The target was LURP-one-related protein 7 from Arabidopsis thaliana: MADSETPYHPDPEDLRRIPVDLFASKKLPGLSSGDLGFADSSEHLVFILRKSSSSLKSLLDSSGVPLFSISRLHNGVWELHKGDVEKRKDLVLTVKRTSKRFSKTESEVSFAGESSENLVIKGVPFQKSCTIYSQDSIVAQTSLMYKLRQIYVGRSKFRLTIFPGSIDHSLVVAMVAIFLQG

Its modelled binding site spanned several strands, adjoining loops and the C-terminal helix, mixing hydrophobic side chains with lysines and arginines. The starting binder was this nanobody: ELQLVESGGGLVQAGGSLTVSCAASGSTFSDYYMGWSRQAPGKERELVAGITSGGSTYYADTVKGRFTISRDNAKNTLYLQMNSLKPEDTAMYYCAKDYEWDTSGYYYDYWGQGTQVTVSG

Co-folded model of the target and the binder:
Amino acid sequence: MADSETPYHPDPEDLRRIPVDLFASKKLPGLSSGDLGFADSSEHLVFILRKSSSSLKSLLDSSGVPLFSISRLHNGVWELHKGDVEKRKDLVLTVKRTSKRFSKTESEVSFAGESSENLVIKGVPFQKSCTIYSQDSIVAQTSLMYKLRQIYVGRSKFRLTIFPGSIDHSLVVAMVAIFLQG
Amino acid sequence: ELQLVESGGGLVQAGGSLTVSCAASGSTFSDYYMGWSRQAPGKERELVAGITSGGSTYYADTVKGRFTISRDNAKNTLYLQMNSLKPEDTAMYYCAKDYEWDTSGYYYDYWGQGTQVTVSG
């Protein structure tokens, strides 16, 4: 009976409107050599970033199924397509650097389609630092892993916090991967 | 295994400019975050500048606005352009690498013997 007419059965997503943490690391159970894993707080893989080259990567789910391909064009613009690197389908978004001042970097995310909402990413890629904005709202943010950045050693490389919102977590992870690479 | 050789150091007057280079061998240069560190006599080693595989840069506060790091992936070469040099920039300069996404931060691998920069003045 508990159908959508009654407020007593709220959408599970409404009940779970809290930030989600993912931890990026190359040393996780079940992770292949060379891959970057994004895991939950219990170290269960959620996403896998697999590199083919400095300009071509795949984002995979925890089972290794390709979700997106990430490629860099000659002009430095990055494209995200659905599907595997060999069977790329629809363009989903592009990421373009719009500002660089010393170590501070800004990029703009443009979604494919006419009704696309642009996002802005700001941060310091070398230090695994970025924040994704939708206008004035924070969509996601990496956290400083260490109070003394130069003494950081050997564990999860950074934490990614994704705040509640309408943007798919796999897209957030892809945007972070693109921004931190360049 | 990526091999790194620094060059281009020398003696320069305060206020002058110098470019140091790091030649790399190996097919994976473009995959690394690269950086320059330096060590002056009697001082601890410090990270001076870094650059990601995609070209995003980082600078220590002591060199911001004066130093520029760059890379040429086609030539497997890392550069550090140093302008407005000061006596306190005198140090052995080392090229360093870190694998993309796996920063040990403080523990960059150093592959060469370094190149000496001496600023008189």

All structures and changes in binding came from computation, not measurement. Residues were numbered sequentially along each chain, not by an antibody scheme. Each mutant was compared with the reference, meaning the best design so far.

The first mutant, S53E/W101F/D102G, added an acid to CDR2, and shrank an aromatic and removed an acid in CDR3. The starting nanobody could not be placed reliably on the target, so the old residues had no known partners. Computed binding stayed equally poor, and the placement remained uncertain.

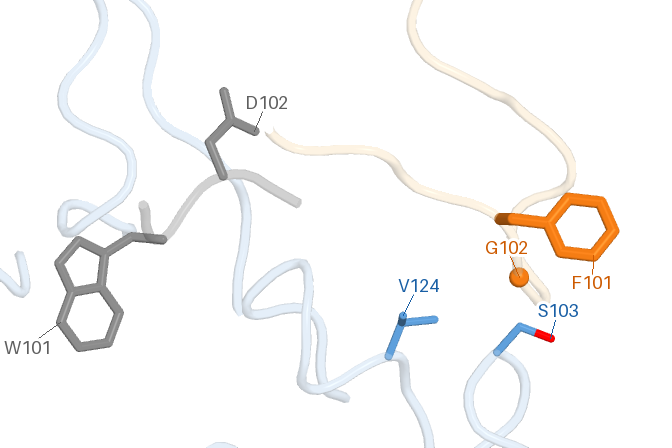
W101F/D102G near target Ser103 and Val124, with the old binder overlaid on the new pose, old side chains in gray, new ones in orange and target residues in blue. The close-ups each come from a single predicted structure, whose polar contacts are dashed; some don't hold up in repeat predictions, and the text doesn't count them.

E100W replaced a CDR3 glutamate, also without known partners, with a large aromatic. Predicted affinity did not improve, and tryptophan alone did not settle the nanobody onto a site.

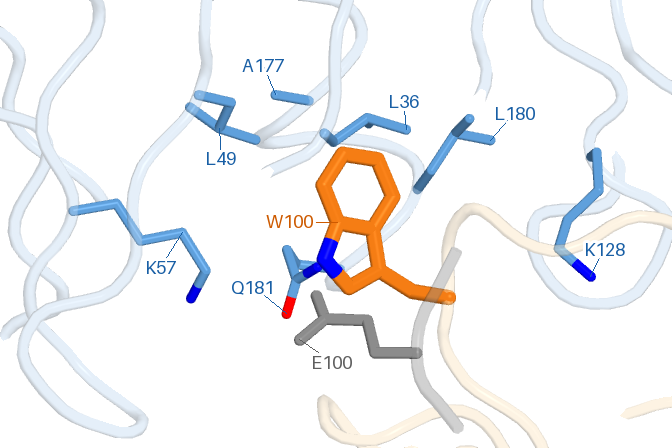
E100W with target Leu36, Leu49, Ala177 and Leu180.

S53E/W101F repeated two earlier substitutions while keeping binder Asp102. This mutant was predicted to bind as poorly as the start. With or without Gly102, the pair gave no dependable interface.

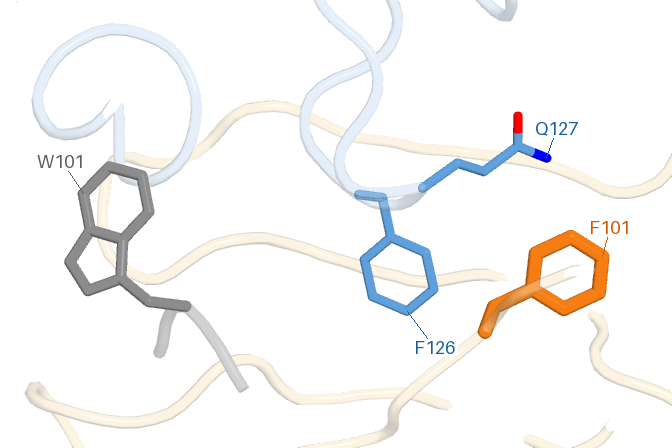
W101F overlaid near target Phe126 and Gln127.

E100W/T103Y put two aromatics in place of polar CDR3 residues. Computed binding was again no better, and neither ring could be assigned a trustworthy contact.

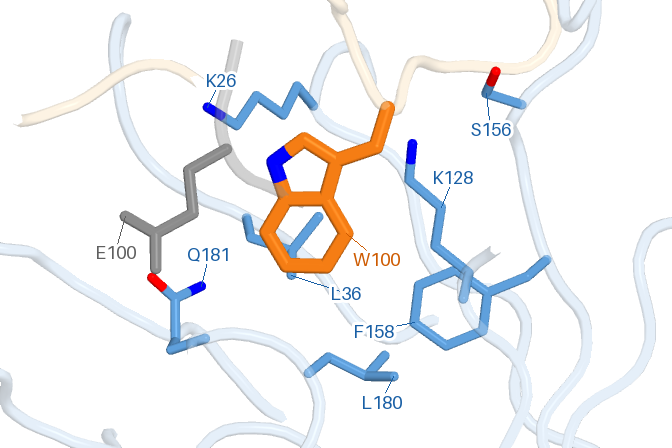
E100W overlaid near target Lys26, Leu36 and Phe158.

S30D/E100W/W101F/D102G made a CDR1 serine acidic and rewrote three consecutive CDR3 residues. The set was expected neither to help nor to hurt, and the starting nanobody remained the reference.

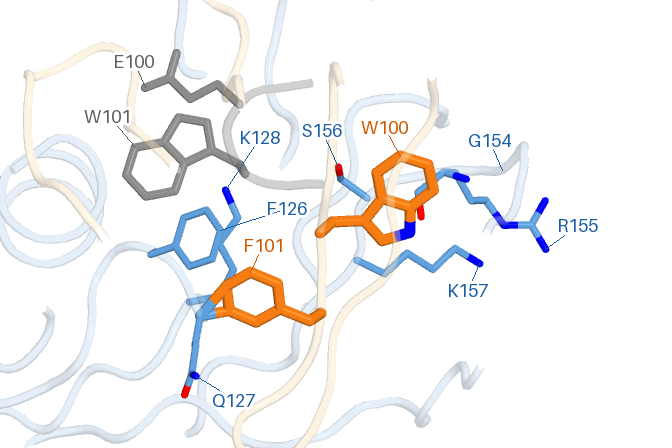
E100W/W101F overlaid near target Phe126, Lys128 and Lys157.

S30D/S53E/W101F/Y107D placed an acid in each CDR alongside the smaller aromatic at 101, all at positions with unresolved contacts. This mutant was predicted to bind more tightly and became the reference. Its placement was still uncertain, so contacts could not explain the gain. Added negative charge may have suited the lysine-rich site, but no single substitution could be credited.

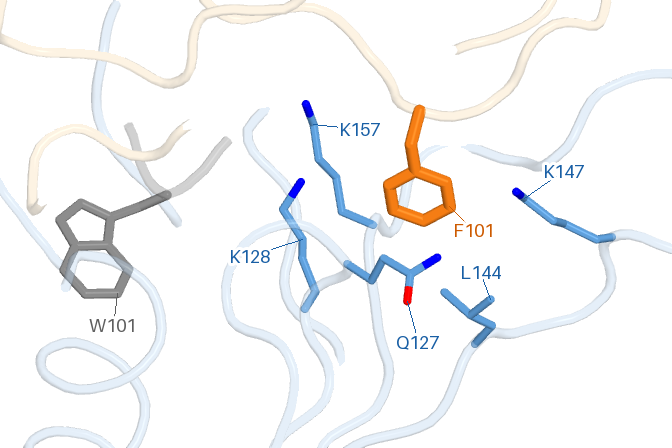
W101F overlaid near target Gln127, Lys128 and Lys157.

On that background, T103R/S104W swapped two small CDR3 residues of unknown role for a cation and a bulky ring. Computed binding went down. No reliable interface emerged to show whether charge or size was responsible.

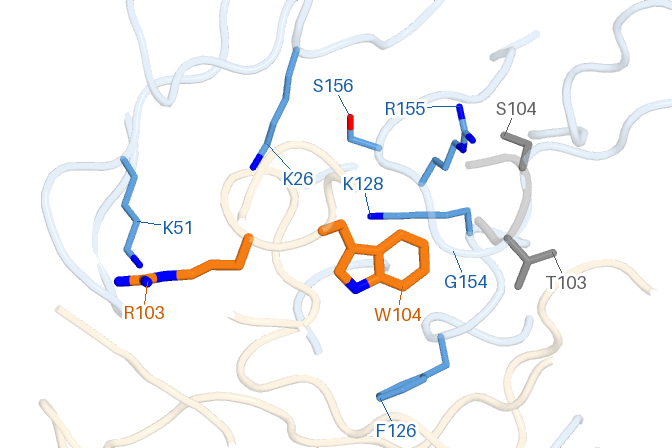
T103R/S104W overlaid near target Lys26, Phe126 and Lys128.

G50M/E100W gave a CDR2 glycine a long side chain and revisited tryptophan at 100. Neither old residue had established contacts. The pair was expected to reduce affinity, for reasons the uncertain model could not reveal.

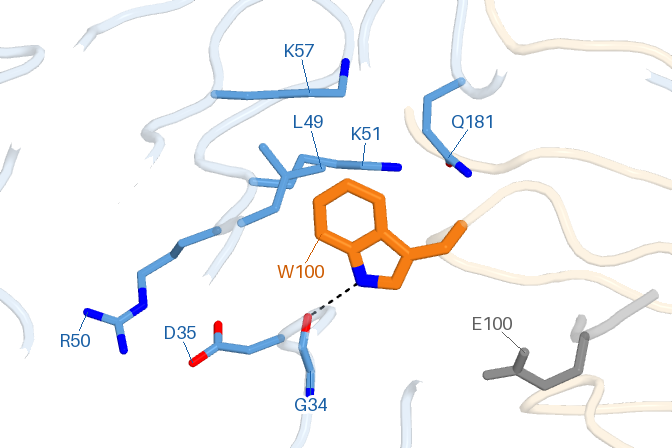
E100W overlaid near target Gly34, Leu49 and Lys51.

Y106S removed a CDR3 ring whose partners were likewise unknown. The mutant was predicted to bind more weakly. The tyrosine may have supported the loop's shape, though no dependable contacts showed this.

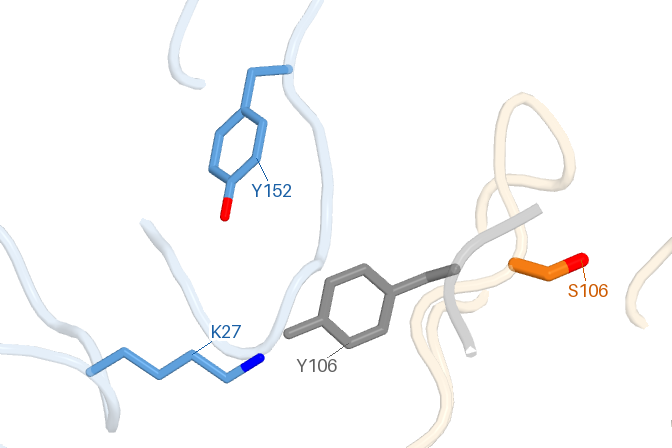
Y106S with target Lys27 and Tyr152.

E100W/D102G replaced two CDR3 acids, neither reliably located against the target. Computed binding rose sharply, and this mutant became the reference. The nanobody now had a defined placement: Trp100 lay against target Lys26, Asp35, Leu36, Leu49, Arg50 and Lys51 and hydrogen-bonded to the backbone of target Gly34. Binder Gly102 only grazed target Phe126 and Lys128.

The indole probably suited the leucines and the aliphatic stems of the basic residues, while glycine may have let the loop bend into place. Their contributions were not separated. Both had also been present in the fifth mutant, which lacked only S53E/Y107D, so their benefit apparently depended on one or both of those acids.

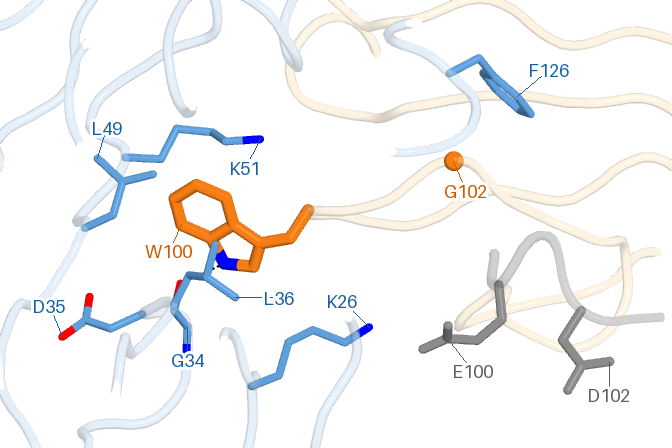
E100W/D102G overlaid near target Gly34, Leu36, Leu49, Lys51 and Phe126.

W100Y/G105S exchanged that tryptophan, with its packing and backbone hydrogen bond, for tyrosine, and put serine at a CDR3 glycine that had no lasting target contact. Predicted affinity fell steeply, and the defined placement was lost. Tyrosine may have filled the space poorly, or serine may have blocked a loop conformation that needed glycine.

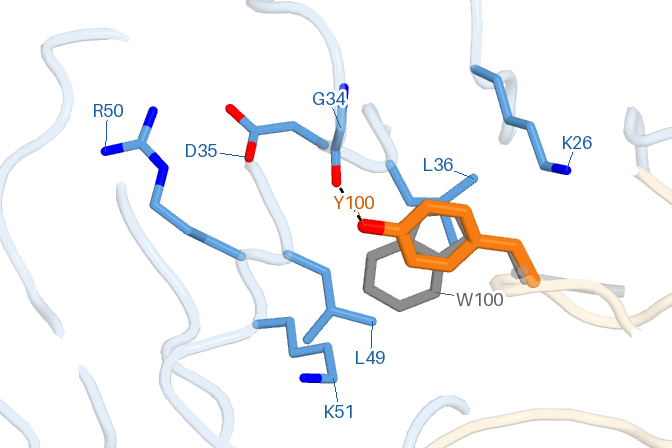
W100Y with target Gly34, Leu36, Leu49 and Lys51.

Y99T shortened a CDR3 residue that rested against target Lys51 and hydrogen-bonded to it through its own backbone. The substitution was expected to hurt binding. Thr99 kept the packing but lost the bond. Binder Asp31 traded hydrogen bonds to target Lys51 and Ser54 for a Lys51 salt bridge and a bond to the Ser55 backbone, while binder Tyr33 lost its bond to target Gln181. The branched threonine may have shifted the neighbouring loops unfavorably.

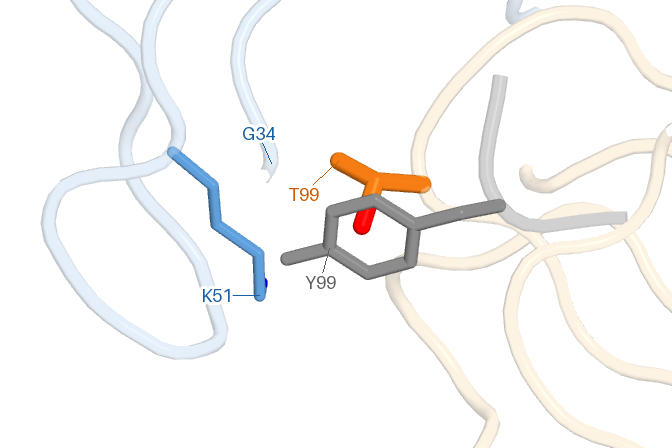
Y99T with target Gly34 and Lys51.

Y99Q/T103E changed the same tyrosine along with a threonine that brushed target Phe126, Gln127 and Lys128. Computed binding went down. Gln99 lay against target Lys51 and hydrogen-bonded to the Gly34 backbone, and Glu103 met target Tyr152 and formed a salt bridge with Lys157. Elsewhere, the salt bridge to target Lys51 passed from binder Glu53 to Asp31. These plausible contacts did not readily explain the decline.

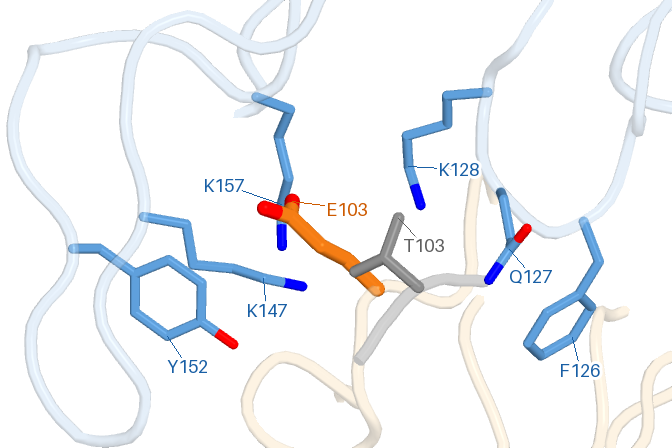
T103E with target Phe126, Lys128, Tyr152 and Lys157.

G35A/Y99Q paired the same glutamine with an added methyl at the end of CDR1, where glycine had made no steady contact. The mutant was predicted to bind more tightly and became the reference. Gln99 again engaged target Gly34 and Lys51, and Ala35 lightly touched target Phe126. Binder Trp100 gained packing with target Lys57, as did binder Phe101 with target Leu49. Binder Tyr33 moved a hydrogen bond from the backbone of target Gln181 to that of Pro125, and binder Glu53 lost its salt bridge.

Alanine may have firmed up the base of the loops and seated the aromatics better. Because Gln99 appeared in both a gain and a loss, the difference pointed to Ala35 helping, Glu103 hurting, or both. The glutamine's own effect remained unknown.

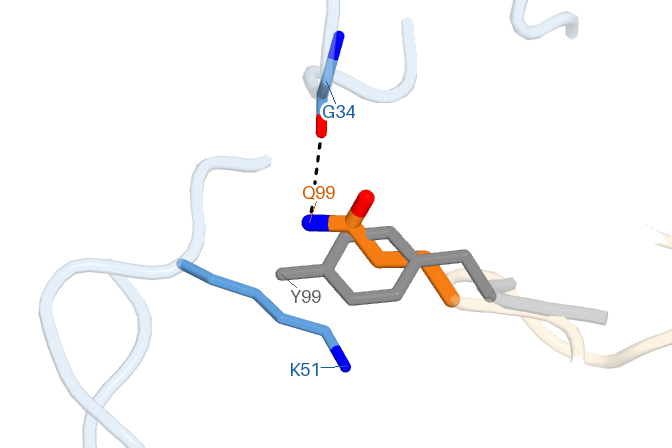
Y99Q with target Gly34 and Lys51.

Y108V trimmed a CDR3 tyrosine that only skimmed target Phe126. It was expected to reduce affinity. Valine made no persistent target contact, binder Phe101 came away from target Leu49, and binder Tyr33 exchanged its bond to target Pro125 and packing on Leu180 for contacts with Gln181. The ring had probably braced the residues that formed the interface.

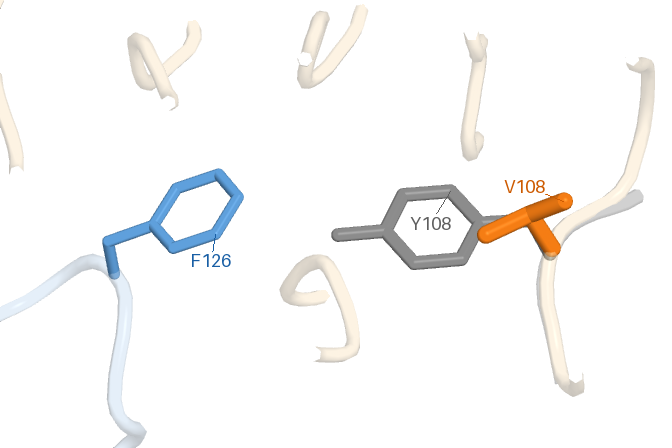
Y108V with target Phe126.

The best design was the G35A/Y99Q mutant, which carried S30D/G35A/S53E/Y99Q/E100W/W101F/D102G/Y107D in all: ELQLVESGGGLVQAGGSLTVSCAASGSTFDDYYMAWSRQAPGKERELVAGITEGGSTYYADTVKGRFTISRDNAKNTLYLQMNSLKPEDTAMYYCAKDQWFGTSGYDYDYWGQGTQVTVSG

It was predicted to bind far more tightly than the start, although its interface was modelled with only moderate confidence.

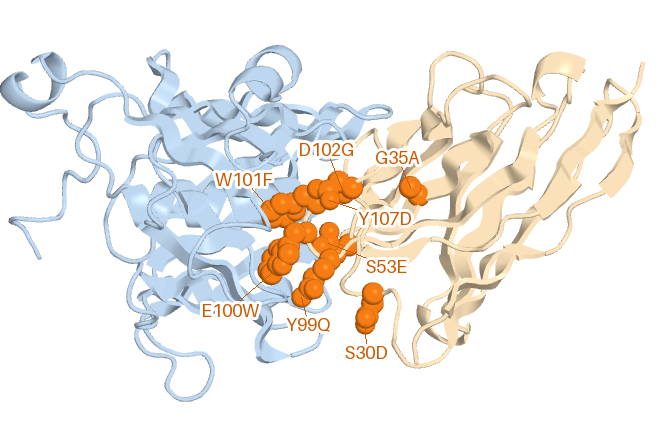
The final complex, with the target in pale blue, the binder in pale orange and side chains that differ from the start as orange spheres.

The predictions favored two adjacent aromatics in CDR3. Trp100 lay by target Leu36, Leu49 and Lys51, and Phe101 reached target Leu36, Leu49, Phe158, Ala177 and Leu180. Beside them, Gln99 bonded to the target backbone, and Gly102 offered its own backbone to target Lys128 and Lys157. Around this core, binder acids met target lysines: Asp31 with Lys57, Asp98 with Lys26 and Lys157, Asp107 with Lys157, and Asp109 with Lys26. Binder Tyr33, Leu47, Thr52 and Tyr58 surrounded target Phe126, while CDR2 hydrogen-bonded to the backbone of target Gln181 and Gly182.

The predictions also favored pairing Ala35 with Gln99 and keeping binder Tyr106 and Tyr108, despite their limited direct contact. They disfavored Y99T and, most strongly, W100Y/G105S. Mutants carrying Met50, Trp104 or either charge at 103 also fared worse, though none of those substitutions was tested alone. Above all, the aromatic core raised computed binding only once enough acidic residues accompanied it.